Target, an OsmC family protein from Gammaproteobacteria: MKEITRAHVTSADTPYRQNIQAGRHSLVCDEPESLGGRDAGASPYDFILAGLGACTAITLRMYAERKQWAIGHVTVDLQLLKNKEGETRIDRQISCDGTVDDAQWTRLLQIAEKTPVTLTLKAGATIQTRKA

Starting design, an 89-residue minibinder: GPEAKMKALYLEYLNAVDEGEEGINTKVALAIADVEDVVEDAAEAVKKKTGGGSEEAKAAVAKVKAEEEVIAEKYKKKIEAVLKEALNQ

Predicted structure:
Amino acid sequence: MKEITRAHVTSADTPYRQNIQAGRHSLVCDEPESLGGRDAGASPYDFILAGLGACTAITLRMYAERKQWAIGHVTVDLQLLKNKEGETRIDRQISCDGTVDDAQWTRLLQIAEKTPVTLTLKAGATIQTRKA
Amino acid sequence: GPEAKMKALYLEYLNAVDEGEEGINTKVALAIADVEDVVEDAAEAVKKKTGGGSEEAKAAVAKVKAEEEVIAEKYKKKIEAVLKEALNQ
């Protein structure tokens, strides 16, 4: 196993706020007030969707660049859904503000299904836990 | 031809991996997509050459696509094997 990236998460003084170092960048996570937090940052599932959406948009822009397709800005809207059985579905909608024909759209959607974070979430991960 | 293009894409990927592992998973995804595009480009070239409408033209397109997909699968597996090796170190 080889380390690809790392994060460090430390609780702050308010009930659920977390100070996050993701790679070399600082972020804040919190819970909404309805759950006793202070809404000072994105919630944990928000970070999962943000990671998936960003990976999608970045990969599509890189692919389009290699093909010299002028797709413009890529927008990815995502919703995480659960049913009463505890099953999870993520819906993902992609738009571009450049000129993209139907054949190009077909290809972009195929690439989106195979981005690294998409594949990781589809496969799931082994999580090993220990006391530090 | 198509096989030569797939080989060149594989060698481009090997060179990128040798220079570093940063973003290797994205590089794998892009390399695989490029290899797949060679198959579709070859099929499109036959479609343009034959006009595309007759049953003989459709059969020619399907034949070249099937043949190039066998070669593409070989190179996609080579790309995946390089990723697997890089992650086992």

The site on the target was mostly helical. It took in T59, M62, Y63, R66 and K67 from one stretch, R107, I111, K114 and P116 from another, and the loop residues M1, K2 and I4. The binder faced this mix of basic and nonpolar side chains mainly with helix 2, while helices 1 and 3 supplied further contacts. All structures and outcomes here were computed, and statements about binding reflect the predicted quality of the interface, untested by experiment.

## Trial 1: D37N

In the starting design, D37 on binder helix 2 formed salt bridges with the target's K67 and R107, and lay against Y63 with a hydrogen bond to it. With D37N, predicted affinity was far lower. The variant could not be placed reliably on the target. Asparagine has nearly the shape of aspartate but no charge, which suggested that the salt bridges mattered. The starting design remained the current lead.

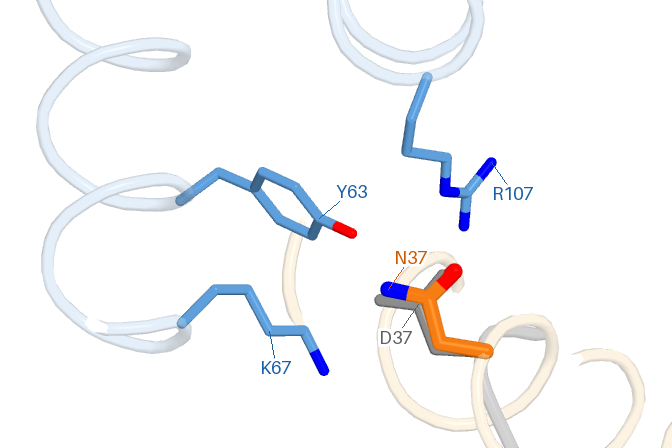
D37N laid onto the earlier design's pose, with the old side chain in gray, the new one in orange and target residues Y63, K67 and R107 in blue. The close-ups each come from a single predicted structure, whose polar contacts are dashed; some don't hold up in repeat predictions, and the text doesn't count them.

## Trial 2: D34F

D34F put an aromatic ring in place of another helix 2 aspartate, which had paired with the target's R66 and K67. Predicted affinity was higher, and the variant became the current lead. F34 rested against Y63, R66 and K67, while binder L30 lost its contact with R66 and D37 lost its packing against K67, though not the salt bridge. Arginine and lysine have long hydrocarbon stems, and covering these along with the tyrosine ring was probably worth more than the lost charge pairing.

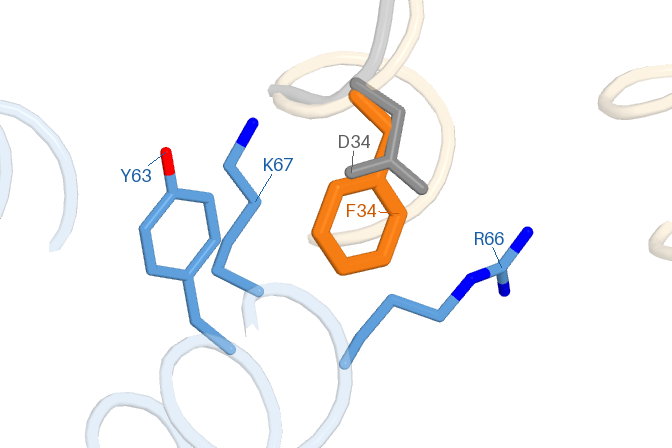
D34F beside target residues Y63, R66 and K67.

## Trial 3: F34Y and L87F

F34Y added a hydroxyl to the ring that touched the target's Y63, R66 and K67. L87F changed a helix 3 residue whose backbone was hydrogen-bonded to that of the target's K2. Together they lowered predicted affinity. Y34 kept Y63 and R66 but lost K67, and F87 lay against K2 and I4 without the backbone bond. Either loss could have been responsible.

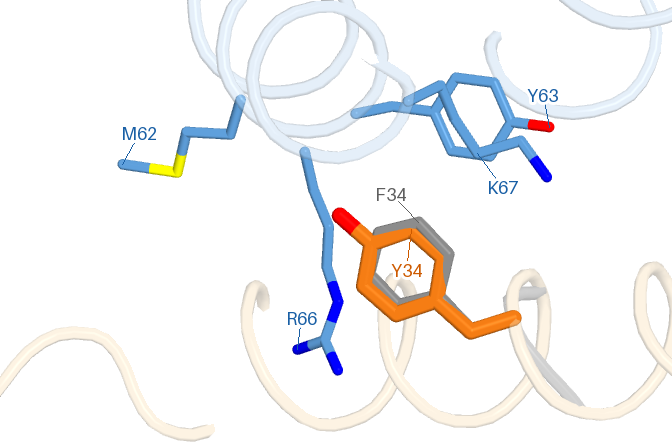
F34Y with target residues M62, Y63, R66 and K67.

## Trial 4: E12K

E12K reversed the charge of a helix 1 residue that formed a salt bridge with the target's R66. The variant had lower predicted affinity than the current lead. K12 sat close to R66, so an attraction had probably become a repulsion.

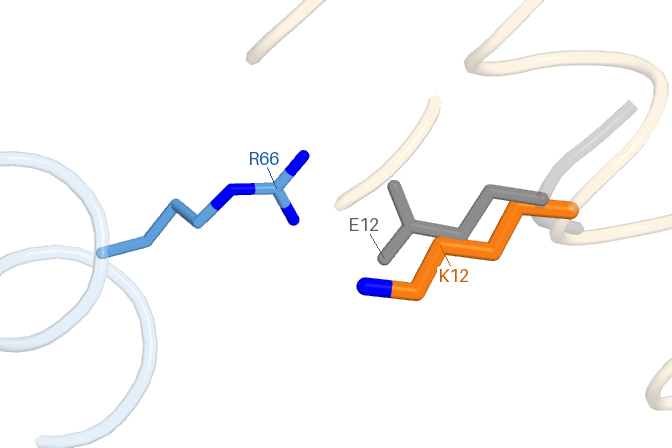
E12K next to target residue R66.

## Trial 5: N25F

N25, on helix 2 and in contact with the target's P116, was mutated to phenylalanine. Predicted affinity was about the same, and the mutation was not kept. F25 reached the target's I4 as well as P116, but the added nonpolar contact appeared to bring no net benefit.

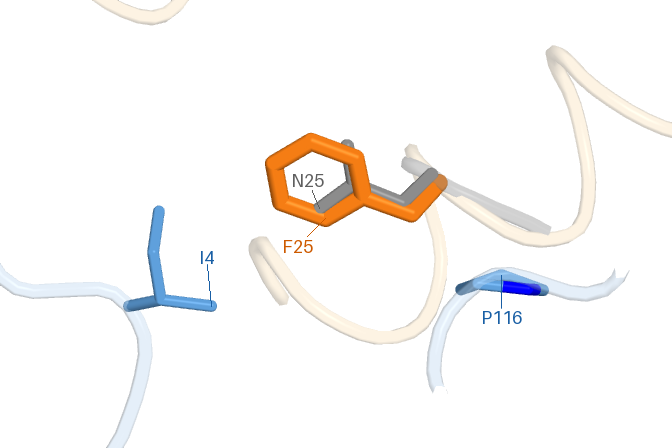
N25F with target residues I4 and P116.

## Trial 6: D37N

D37N was now made in the design carrying F34, where D37 still met the target's Y63 and paired with K67 and R107. Predicted affinity fell far below that of the current lead. This time the variant had a pose to inspect, in which N37 hydrogen-bonded to Y63 and R107 but formed no salt bridges. Neutral hydrogen bonds seemed a poor substitute for a negative charge between basic side chains.

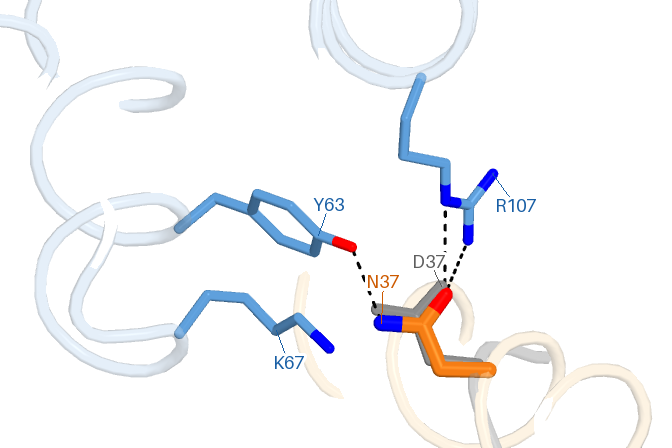
D37N among target residues Y63, K67 and R107.

## Trial 7: L14K and E19N

L14K and E19N changed two helix 1 residues, neither in steady contact with the target. The pair gave higher predicted affinity and joined F34 in the current lead. Neither new side chain made a lasting contact, so the contacts did not explain the gain, and it could not be assigned to one mutation.

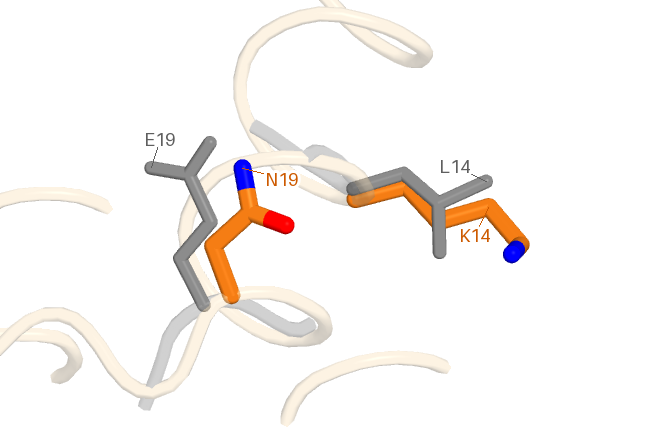
L14K and E19N, with no target residue near enough to be drawn.

## Trial 8: N25E

N25E introduced a negative charge at the helix 2 position beside the target's P116. This left predicted affinity essentially unchanged, and the current lead kept N25. E25 touched P116 as asparagine had and found no salt-bridge partner, which may be why the charge made little difference.

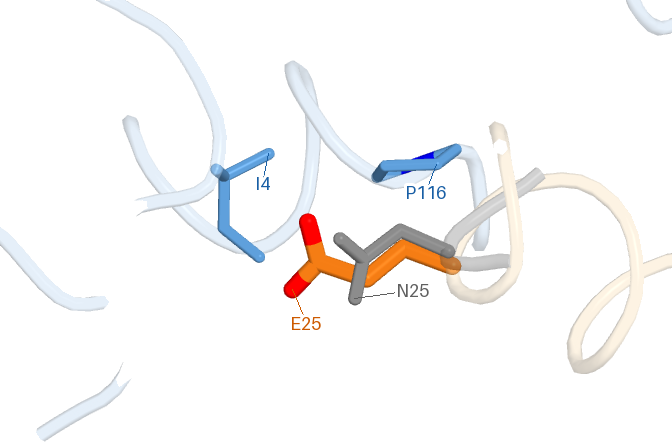
N25E near target residues I4 and P116.

## Trial 9: N25E and A43V

N25E, next to the target's P116, was combined with A43V, at a helix 2 position with no stable target contact. Predicted affinity stayed about level, and neither mutation was carried forward. E25 again met P116, while V43 stayed out of the interface, where a somewhat larger side chain was apparently tolerated.

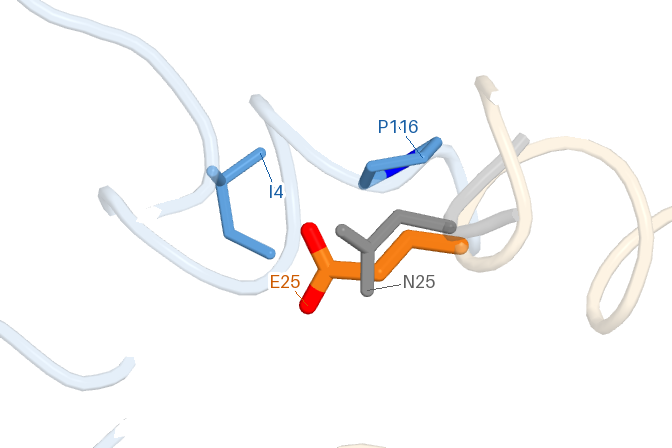
N25E, shown with target residues I4 and P116.

## Trial 10: D37L

D37L placed a nonpolar side chain of similar size where aspartate engaged the target's Y63, K67 and R107. The result was much lower predicted affinity, and no dependable bound pose emerged. Leucine's side chain can form neither salt bridges nor a hydrogen bond, so it probably left those target groups without a polar partner.

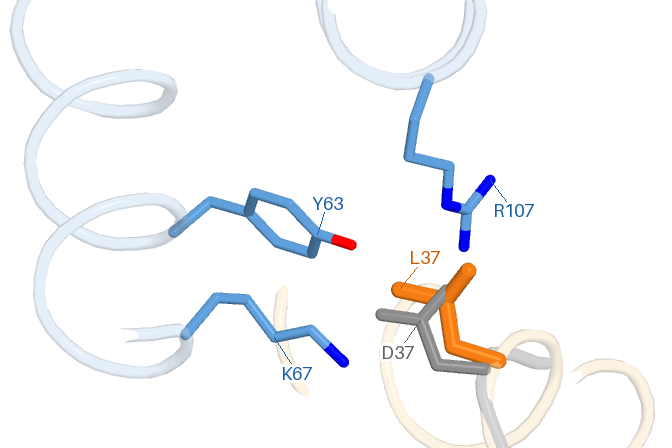
D37L laid onto the earlier design's pose, with target residues Y63, K67 and R107.

## Trial 11: L9P and N25D

L9P changed a helix 1 leucine that only grazed the target's R66, and N25D changed the residue against the target's P116. Predicted affinity came out lower. D25 kept the P116 contact, while P9 had no steady partner. Proline lacks the backbone NH that a helix uses for hydrogen bonding, so a disturbed helix 1 was the likelier cause, although neither mutation was tested alone.

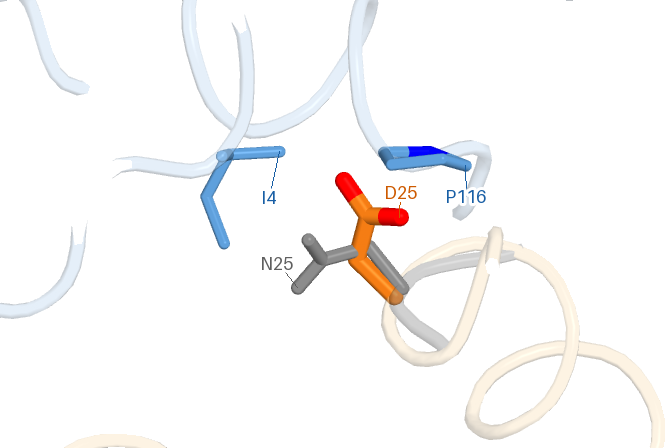
N25D beside target residues I4 and P116.

## Trial 12: D37F

D37F exchanged the aspartate that bonded to the target's Y63, K67 and R107 for an aromatic ring. Predicted affinity dropped sharply, and the binder's placement became uncertain. The same substitution had helped at position 34, about one helical turn away, but here a ring apparently could not make up for the carboxylate.

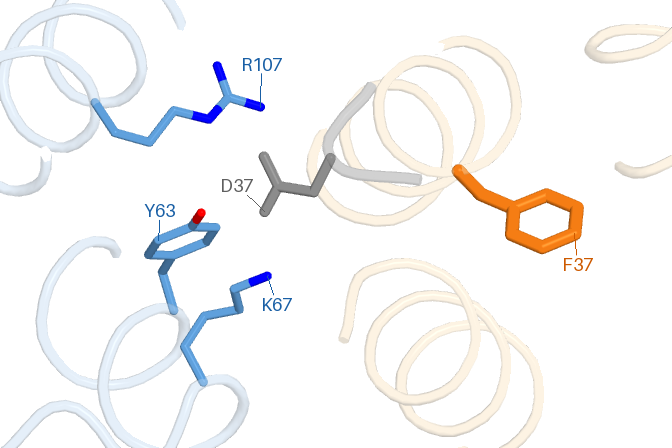
D37F overlaid on the earlier design's pose, near target residues Y63, K67 and R107.

## Trial 13: T26W and D37P

On helix 2, T26W enlarged a residue touching the target's T59, and D37P replaced the partner of Y63, K67 and R107. Predicted affinity was far lower, with no trustworthy pose from which to read contacts. Proline removed the charge and may also have bent the helix. That would fit the other results at position 37, though the bulky tryptophan could have contributed.

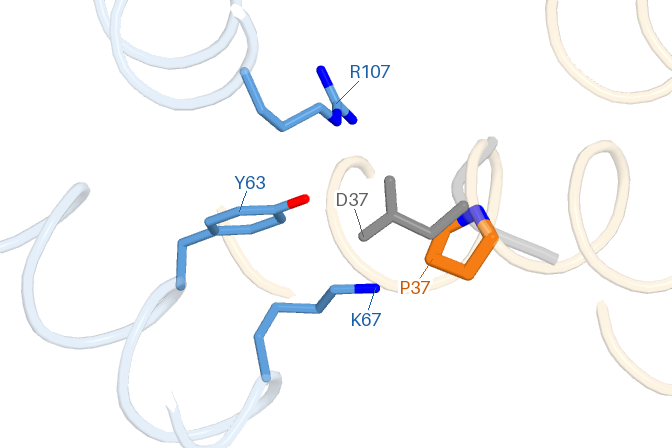
D37P with target residues Y63, K67 and R107.

## Trial 14: D37R

D37R reversed the charge of the residue that hydrogen-bonded to the target's Y63 and bridged K67 and R107. A large fall in predicted affinity followed. No convincing complex was obtained, plausibly because a long, positive side chain was both crowded and repelled between K67 and R107.

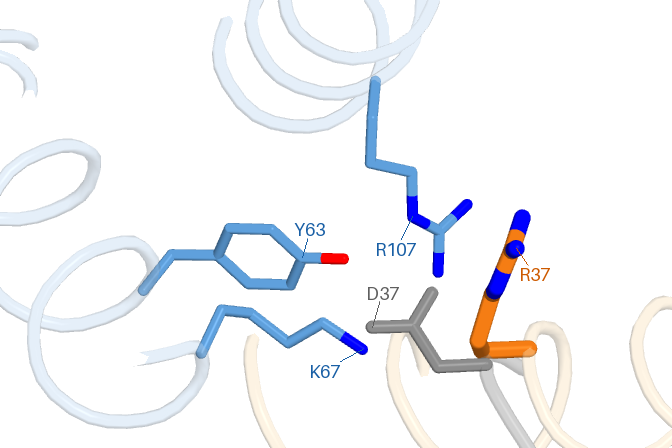
D37R alongside target residues Y63, K67 and R107.

## Trial 15: A33L

A33L enlarged a helix 2 alanine that nestled against the target's Y63 and I111 and made a backbone hydrogen bond to R107. Predicted affinity was lower than for the current lead. L33 retained the hydrogen bond and the I111 contact but lost Y63. The space probably suited a methyl group better than a branched side chain.

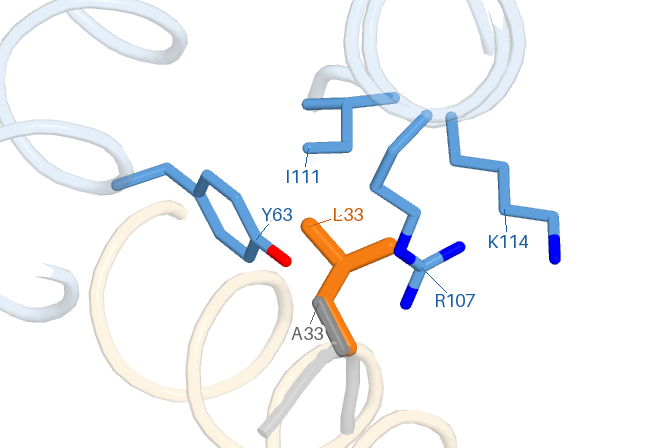
A33L among target residues Y63, R107, I111 and K114.

## Trial 16: F34H and L87K

F34H put a smaller, more polar ring where phenylalanine covered the target's Y63, R66 and K67. L87K replaced the leucine that touched I4 and shared a backbone hydrogen bond with K2. The double mutant had far lower predicted affinity. H34 kept the same neighbors, and K87 lay against K2 and I4 but lost the backbone bond. That loss, poorer nonpolar packing at either position, or both could account for the drop.

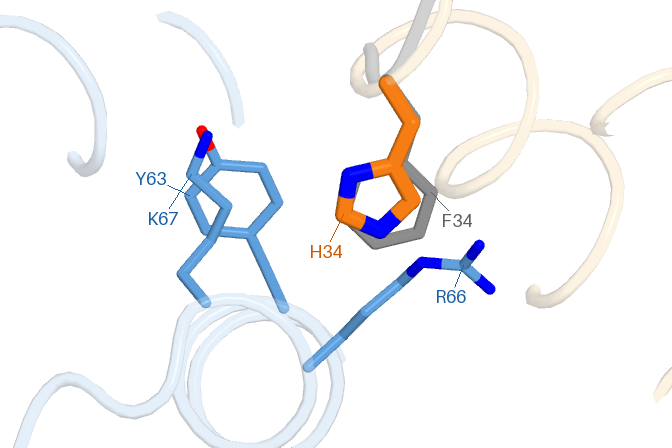
F34H next to target residues Y63, R66 and K67.

## Trial 17: N25E and T26L

N25E and T26L changed adjacent helix 2 residues that touched the target's P116 and T59, respectively. There was no appreciable change in predicted affinity, and the current lead stood. E25 stayed on P116, L26 spread across T59, M62 and P116, and binder L87 gained packing against K2. As with N25F, extra contact in this region seemed to add little.

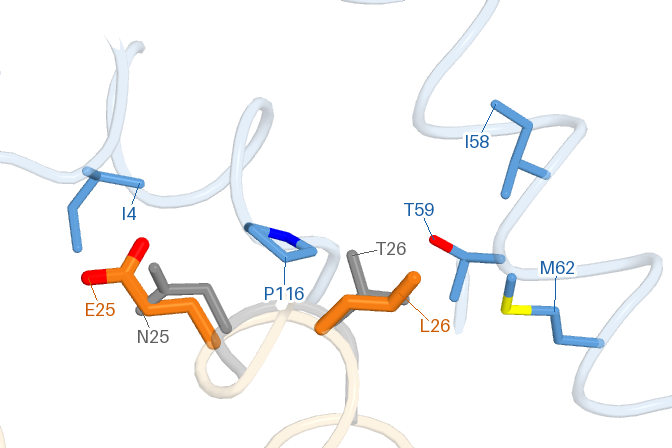
T26L and N25E with target residues I4, I58, T59, M62 and P116.

## Trial 18: L30S and F34L

L30S shortened a helix 2 leucine lying on the target's M62 and Y63, and F34L removed the ring over Y63, R66 and K67. Predicted affinity was much lower. L34 kept the same partners, but S30 only brushed M62 and Y63. Binder T26 and K27 picked up contact with M62, and N25 lost P116. Thinner nonpolar cover around Y63 was a likely cause, though the share of each mutation was unknown.

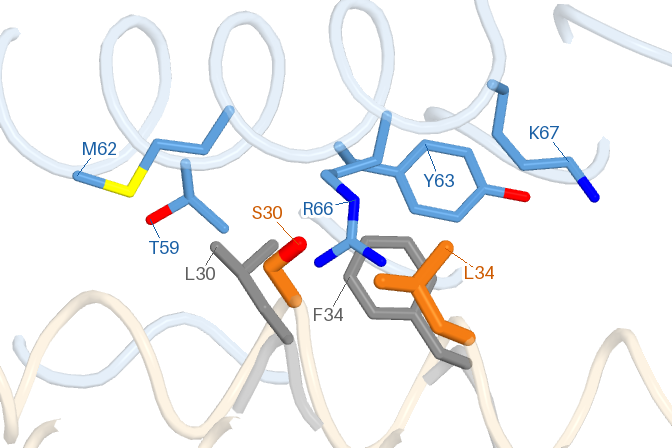
F34L and L30S with target residues T59, M62, Y63, R66 and K67.

## Trial 19: A45E

A45E added a negative charge at a helix 2 position that had no persistent contact with the target. Predicted affinity hardly moved, and the mutation was not retained. E45 also made no steady contact, suggesting that an acid gained little from this basic site unless it could reach a partner.

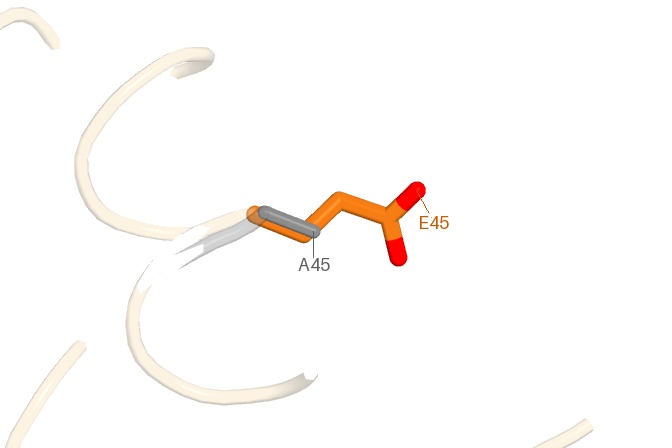
A45E, with no target residue close enough to be shown.

## The final design

The best design overall came from trial 7 and carried L14K, E19N and D34F. Its predicted affinity was far higher than that of the starting design, and its interface was modelled with confidence.

Final sequence: GPEAKMKALYLEYKNAVDNGEEGINTKVALAIAFVEDVVEDAAEAVKKKTGGGSEEAKAAVAKVKAEEEVIAEKYKKKIEAVLKEALNQ

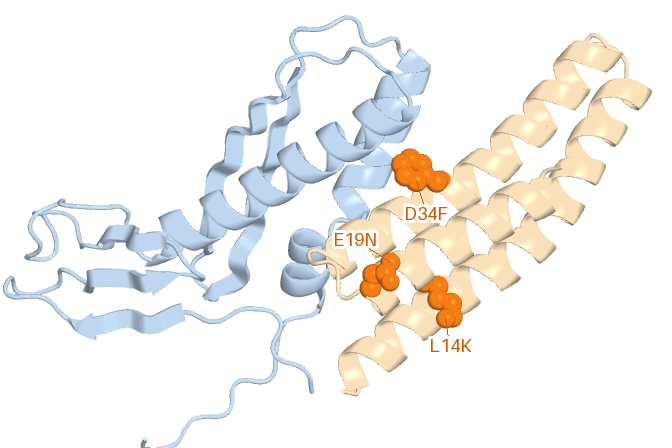
The whole final complex, with the target in pale blue, the binder in pale orange and the side chains that differ from the start as orange spheres.

Above all, the predictions favored aspartate at binder position 37, where it hydrogen-bonded to the target's Y63 and paired with K67 and R107. Every variant that replaced it fared far worse, whether the substitute was polar, nonpolar or positive. They also favored glutamate over lysine at position 12, opposite the target's R66. Binder E36 paired with R107 and K114, but it was never varied.

Around the target's Y63, the predictions favored closely fitted nonpolar side chains: leucine at 30, a small alanine at 33 and phenylalanine at 34. Phenylalanine outranked aspartate there despite the basic neighbors, while tyrosine, histidine and leucine appeared only in double mutants, all with lower predicted affinity. Leucine at 87 went with an intact backbone hydrogen bond to the target's K2, although its replacements were likewise never tested alone.

Position 25 accepted phenylalanine or glutamate, and variants carrying T26L, A43V or A45E made little difference. K14 and N19 were favored as a pair, for reasons the contacts did not reveal. The predictions argued against losing the charge at 37, placing a positive residue at 12 or enlarging 33, and, less directly, against shrinking 30 or putting proline into a helix.